Biochemist: The target is a phosphopantetheine-binding protein from Actinomycetes: MDGLPLTSSGKLDRNALPAPEQSTTATGRGPRDHTEEVLCRLFAELLGVDEVGIDVDFFEHGGHSLLATRLIGRIRKELKVDVKVTMVFRSPTVAQLAAQIEKLSTSSRPQLRPMNV

The starting nanobody, numbered sequentially along its chain, is: QVQLQESGGGLVQAGGSLRLSCAASEHIPNLIGVGWFRQAPGKEREFVAAINLFRGATYYADSVKGRFTISRDNAKRTQYLQMSSLKPEDTAVYYCAAVTEDSQAGEDDYADYWGQGTQVTVSS

Predicted starting complex, target first:
Amino acid sequence: MDGLPLTSSGKLDRNALPAPEQSTTATGRGPRDHTEEVLCRLFAELLGVDEVGIDVDFFEHGGHSLLATRLIGRIRKELKVDVKVTMVFRSPTVAQLAAQIEKLSTSSRPQLRPMNV
Amino acid sequence: QVQLQESGGGLVQAGGSLRLSCAASEHIPNLIGVGWFRQAPGKEREFVAAINLFRGATYYADSVKGRFTISRDNAKRTQYLQMSSLKPEDTAVYYCAAVTEDSQAGEDDYADYWGQGTQVTVSS
């Protein structure tokens, strides 16, 4: 059983994050494909709301930079893509982010990693 | 190695104020977020406040809204947590945190860099 491991040193348990309790309905358009469905679920979970539409901006609805790192980790695990945090900042809605993820899945990603800091 | 160092913790009476500081030992390239978390004895670490450096927005846990203010001095590479109207329930070790564009944090992690923590104790 490989659950989400949280250690006592330096990492937060998901149960330790005070999520706002929300009962709001979906806002706007619904998901149009599998990628958007996954992202809507993740946005809703992390933002503490029941549903989100694909045009909801993560950062305008309680998302912050540190919560975005959890989103990125979940995306990497569930969609098997190497997404950077900056992608969420530049494409903060489900629709925008899904489009960027699709580009990563279908193109050769440059291996221009920073060689040194 | 980048290291974050908190300071400013201590003992304070309920209703009092305290200002925490967190300084980075060197420049963190591509920094996009900073924040504070806290952990009371026997409890899980919980979110307190954050700054989205890309958008300039601030965020607070409901339990501290209106009482705590996060800010940052980029020239000094230091973020601050101004705490006012402190309650015994605010007693915890407070940790600062930072995240970069290249974050490799896992699905249950919030940050690339963490401080060692500073104790805040609020007496009745």

Structural biologist: All structures and binding effects here come from a prediction model, not from laboratory measurements.

Biochemist: The first mutant is E107→P + D109→E, in the nanobody's CDR3. What do the original residues touch?

Structural biologist: E107 lies against target G73, R74 and K77, forms a salt bridge with K77 and makes a backbone hydrogen bond to R70. D109 grazes target T69 and R70. The predicted effect is neutral, so the start remains the running best. Proline loses both polar links but keeps the packing, and E109 stays marginal. A new backbone bond from binder A105 to target R76 may compensate.

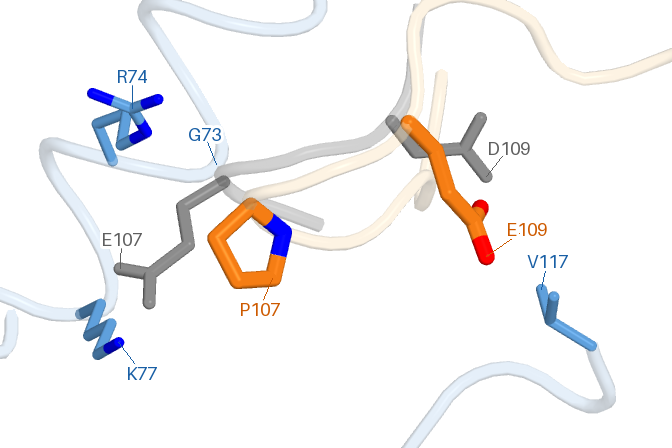
E107→P + D109→E near target G73, R74 and K77, with the old binder overlaid on the new pose, old side chains gray, new ones orange and target residues blue. Only one of the repeated predictions is pictured each time, with dashes for its possible hydrogen bonds; the description keeps to bonds found in a majority of the models.

Biochemist: What about Q104→Y?

Structural biologist: This CDR3 glutamine only brushes target R76 and K84. The mutant is level by the score and is not kept. Tyrosine rests against target R76 and D82 and hydrogen-bonds to D82, while binder E107 loses target G73. Extra contact here apparently adds little.

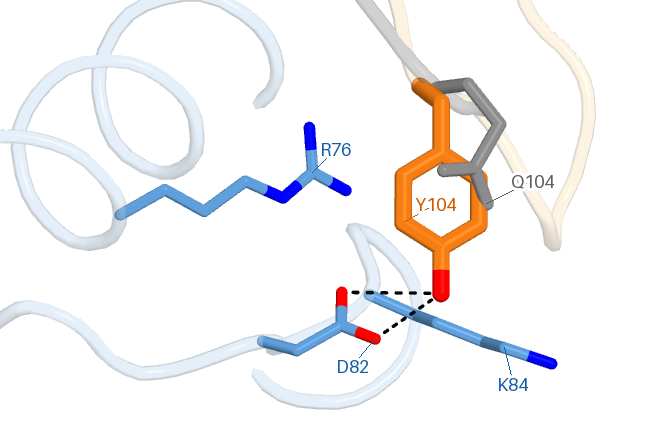
Q104→Y near target R76, D82 and K84, with the old binder overlaid on the new pose.

Biochemist: And Q104→E + A111→M?

Structural biologist: Like Q104, A111 is a marginal CDR3 contact, skimming target L66 and T69. The predicted effect is strongly negative. The model cannot place this binder reliably, so there are no trustworthy contacts to explain it or to single out either swap.

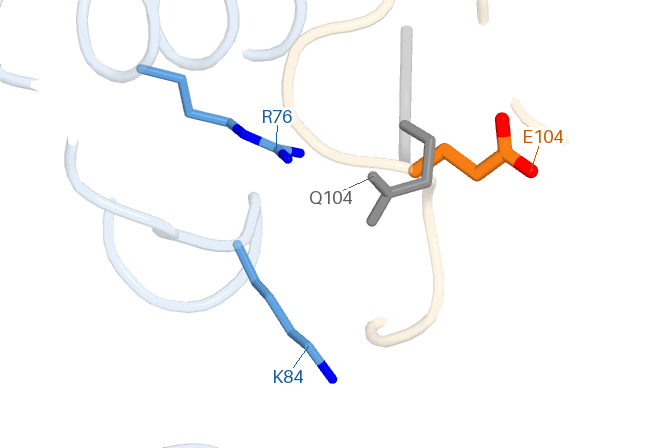
Q104→E with target R76 and K84.

Biochemist: How does D108→S fare?

Structural biologist: D108, in CDR3, has only slight contact with target R70. The predicted effect is negligible, and the aspartate stays. Serine is just as peripheral. Elsewhere binder F54 gains target R90, while binder I32 and Y59 lose hydrogen bonds. The charge seems dispensable in this background.

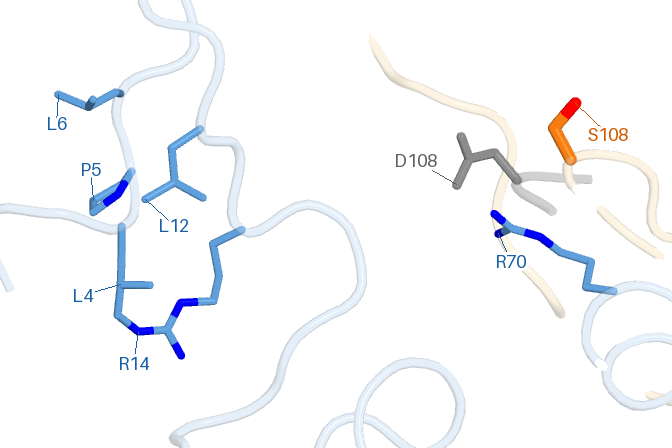
D108→S with target R70 and nearby residues including L12 and R14.

Biochemist: Suppose Q104→Y + E107→P are combined?

Structural biologist: Q104 sits loosely by target R76, and E107 holds the salt bridge to target K77. By the score it is a tie, so neither swap is carried forward. Tyrosine now merely brushes R76, while proline contacts target R74 and keeps the backbone bond to R70. Again, the salt bridge looks expendable.

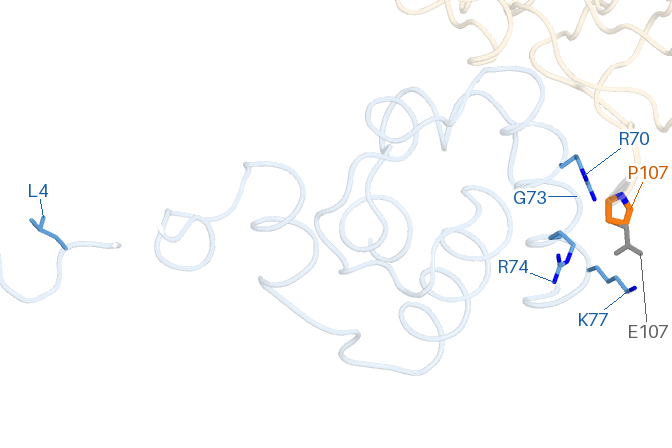
E107→P with target R70, G73, R74 and K77.

Biochemist: What happens with G33→A + N52→D + D109→E?

Structural biologist: G33 in CDR1 grazes target S65, N52 in CDR2 leans on target F89, and D109 is at the fringe of target T69 and R70. This mutant is superior by the score and becomes the running best. D52 keeps F89 and hydrogen-bonds to S65, A33 lightly touches S65 and L66, and E109 bonds backbone to backbone with R70. Binder R55 trades its salt bridge with target D57 for contact with F89, and binder A50 shifts from target H64 to L66. Aspartate is a good acceptor for a serine hydroxyl, which may help, but no swap is isolated.

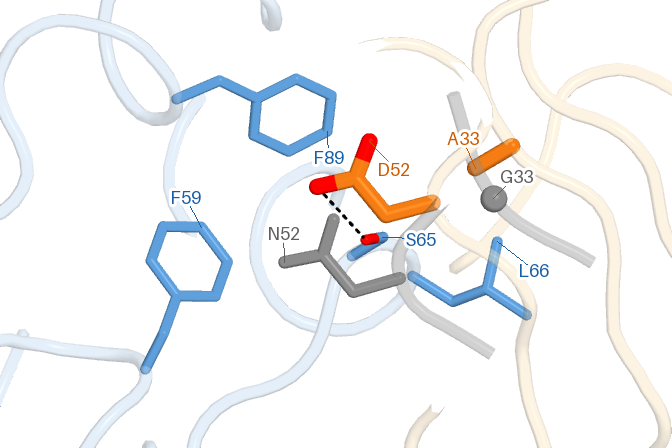
N52→D and G33→A with target F59, S65, L66 and F89.

Biochemist: And E107→P alone, on that background?

Structural biologist: E107 still lies along target G73, R74 and K77, with its salt bridge to K77. The predicted effect is positive, and proline joins the running best. It nestles against R74 and K77 and gains a backbone bond to target R70. Its ring may steady the loop against this helix. Since it brought no net gain in the earlier combinations, the benefit seems to depend on context.

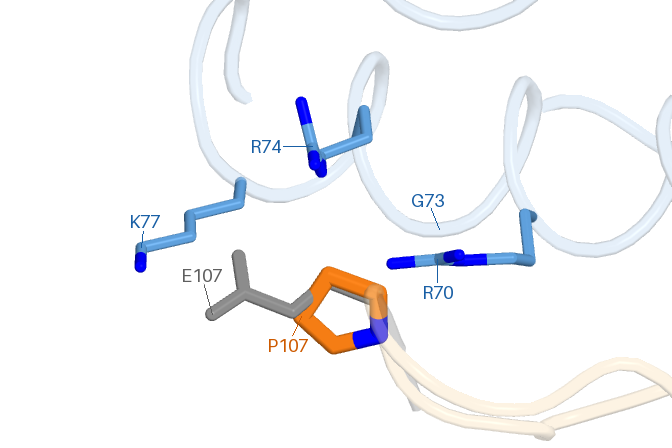
E107→P with target R70, G73, R74 and K77.

Biochemist: What does A50→I + Y59→K do?

Structural biologist: Both are in CDR2, where A50 touches target L66 and Y59 rests on target F59 and H64. The pair is inferior by the score. Isoleucine contacts target S65 and L66, and lysine keeps H64 and bonds to the F59 backbone, but binder I32 and E101 lose contacts with target T86 and K84, respectively. Crowding at 50 or the missing ring at 59 could be responsible.

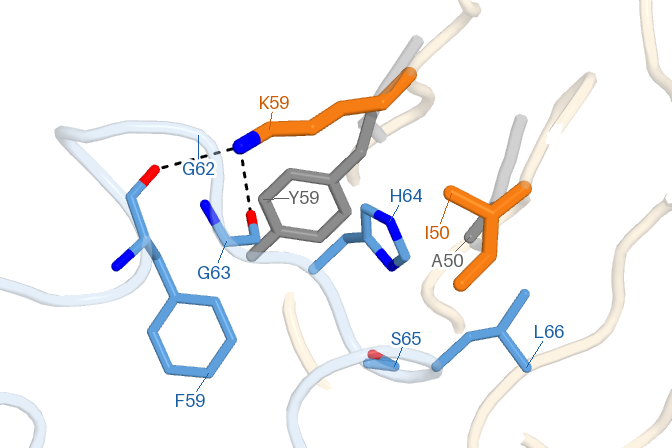
Y59→K and A50→I with target F59, H64, S65 and L66.

Biochemist: Take F54→R + A57→S + E101→A.

Structural biologist: In CDR2, F54 covers target T86, F89 and R90, while A57 has no lasting contact. E101 in CDR3 touches target T86 and forms a salt bridge with K84. The predicted effect is sharply negative. R54 only skims T86, S57 stays uninvolved, and A101 hardly reaches target K84 and V85. Binder D102 also loses its bridge to K84. Removing both aromatic packing and charge pairing probably explains it, though their shares are unknown.

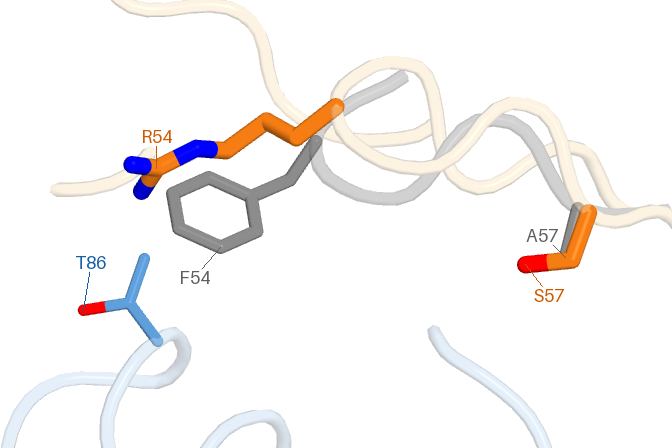
F54→R and A57→S near target T86, with the old binder overlaid on the new pose.

Biochemist: What about I32→L + E109→D?

Structural biologist: I32 in CDR1 sits against target V85, T86 and F89, and E109 now only grazes target T69 and R70. The mutant is superior by the score, so both swaps enter the running best. Leucine keeps the same partners. The restored D109 bonds backbone to backbone with R70, and binder D108 exchanges its salt bridge with R70 for a backbone bond. Leucine may fit the largely nonpolar patch better, or CDR3 may sit more snugly.

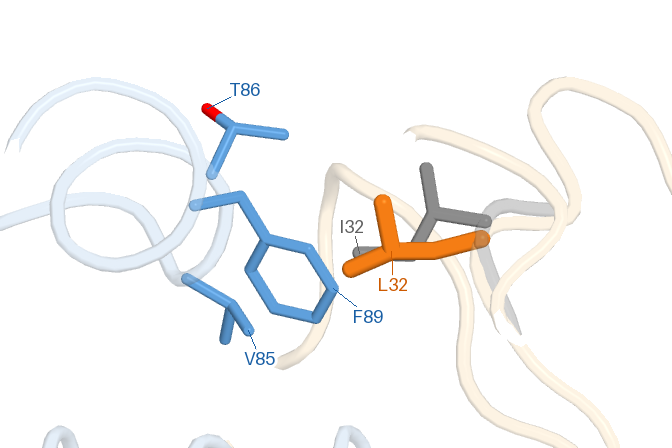
I32→L with target V85, T86 and F89.

Biochemist: How about G106→N?

Structural biologist: This CDR3 glycine makes glancing contact with target R70 and G73. Asparagine is far inferior by the score. It only brushes R70, and the neighboring backbone bonds rearrange: binder A105 and P107 lose theirs to target R76 and R74, while Q104 and P107 gain bonds to R76 and R70. The loop probably needs glycine's small size or flexibility.

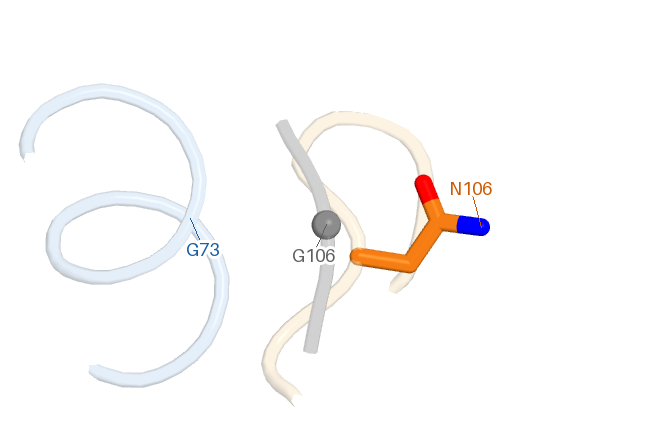
G106→N with target G73.

Biochemist: And Y59→M?

Structural biologist: Binder Y59 now leans on target H64. The predicted effect is negative. Methionine touches H64 too, so the contacts alone don't explain it. With lysine also appearing in an inferior mutant, I infer that a flat ring suits this histidine better than a flexible chain.

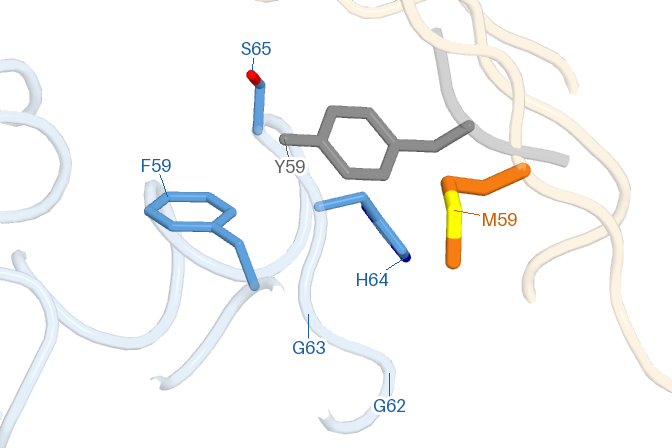
Y59→M with target H64 and neighboring F59, G62, G63 and S65.

Biochemist: What comes of P107→E + D109→E?

Structural biologist: P107 lies against target R74 and K77, with a backbone bond to R74, and D109 has its backbone bond to target R70. By the score, this mutant is much inferior. E107 regains the K77 salt bridge, but both those backbone bonds disappear. Binder D108 loses its backbone bond to R70, and its salt bridge moves from R74 to R70. Backbone fit seems to matter more here than added charge.

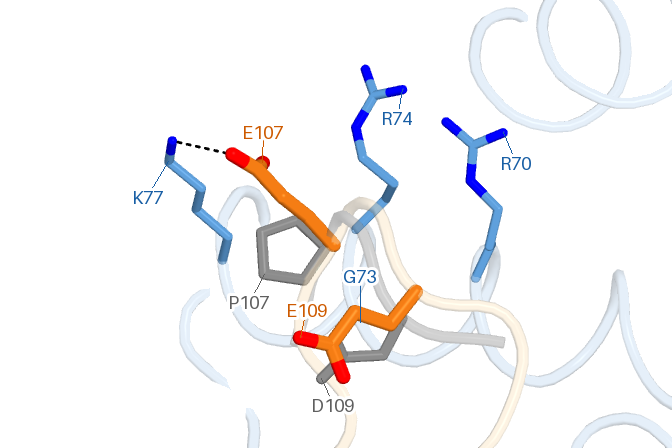
P107→E + D109→E with target R70, G73, R74 and K77.

Biochemist: What of D52→T + Y110→H?

Structural biologist: D52 hydrogen-bonds to target S65 and touches F89. Y110 in CDR3 spans target L66, L67 and R70 and hydrogen-bonds to R70. The predicted effect is severely negative, and no dependable binding arrangement emerges. Two well-connected residues change together, so either or both could be the cause.

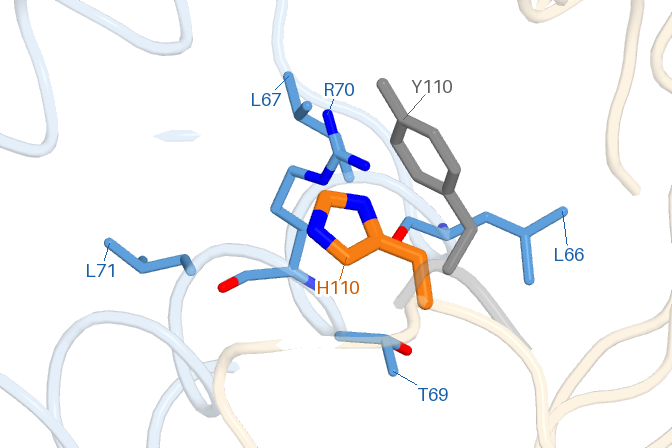
Y110→H near target L66, L67 and R70, with the mutant overlaid on the earlier design's pose.

Biochemist: Consider F54→I + E101→I + A105→S.

Structural biologist: F54 covers target T86, F89 and R90, E101 touches T86, and A105 in CDR3 makes a backbone bond to target R76. The result is far inferior by the score. I54 has no stable contact, I101 keeps T86, and S105 loses the bond. Losing the aromatic ring is again a plausible cause, though it is not isolated.

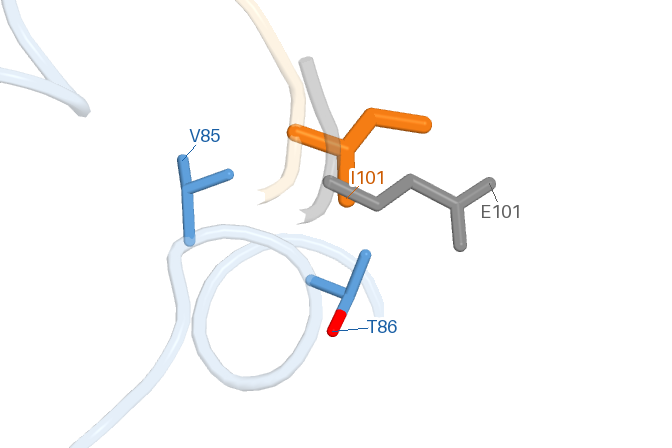
E101→I with target V85 and T86.

Biochemist: And L32→M + A105→W?

Structural biologist: L32 meets target V85, T86 and F89, and A105 has that bond to target R76. The predicted effect is heavily negative. Methionine loses T86. Tryptophan reaches target T69, I72 and V85 but gives up the bond, and binder P107 and D108 lose links to target R74 and R70. Its bulk may displace the loop.

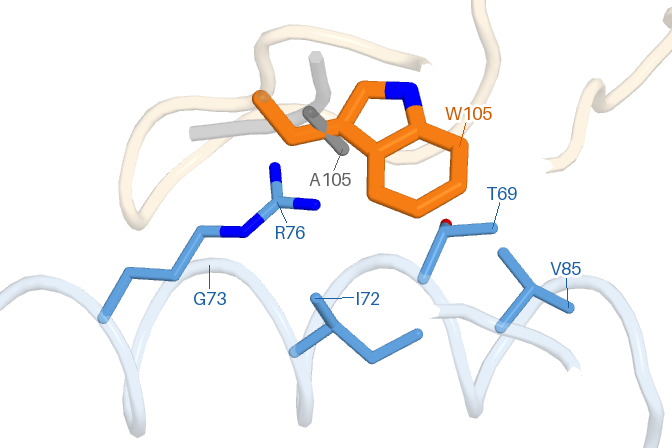
A105→W with target T69, I72, G73, R76 and V85.

Biochemist: What does R55→I do?

Structural biologist: R55 in CDR2 lies against target F59 and F89. Isoleucine is greatly inferior by the score. It touches both rings, but binder L32 and F54 lose target T86, and binder D52 loses F89. Arginine's long chain and positive charge may suit these aromatic rings better and keep its neighbors in place.

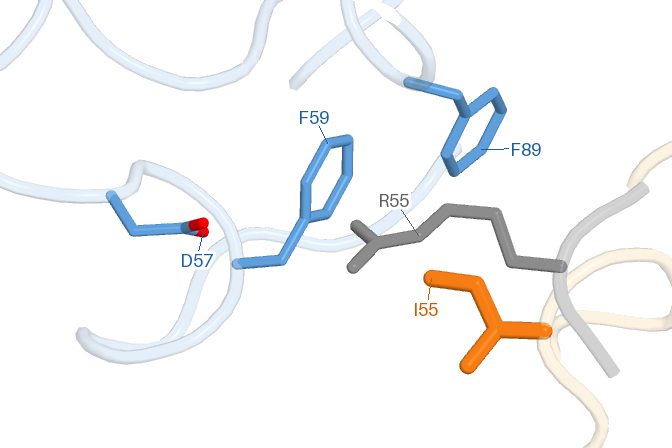
R55→I with target D57, F59 and F89.

Biochemist: Which design is best overall?

Structural biologist: The one carrying I32→L + G33→A + N52→D + E107→P. It is far superior to the start by the score, although its predicted interface is only moderately confident: QVQLQESGGGLVQAGGSLRLSCAASEHIPNLLAVGWFRQAPGKEREFVAAIDLFRGATYYADSVKGRFTISRDNAKRTQYLQMSSLKPEDTAVYYCAAVTEDSQAGPDDYADYWGQGTQVTVSS

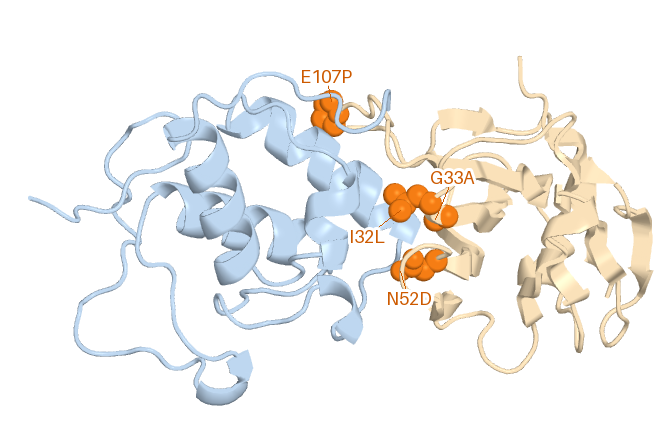
The final complex, target pale blue and binder pale orange, with side chains that differ from the start as orange spheres.

Biochemist: So what does this target want from a binder?

Structural biologist: The predictions favor covering the target's V85, T86 and F89 patch with leucine at binder position 32 and an aromatic ring at 54. They favor arginine at 55 against target F59 and F89, tyrosine at 59 against H64, and aspartate at 52 beside S65. Binder F37, A50, V99 and Y110 supply nonpolar contact around target L66, and framework F47 meets H64.

Along the target helix carrying R70, R74 and R76, they favor a CDR3 held largely by backbone hydrogen bonds, with small A105 and G106, rigid P107, and D109. Binder D102 and D108 add acidic partners for target K84 and R74.

The predictions argue against bulk at 105 or 106, giving up the rings at 54 or 59, shortening R55, and pursuing the K77 salt bridge at the expense of backbone fit. The evidence is clearest for 55, 59, 106 and 107, where single swaps isolate the effect.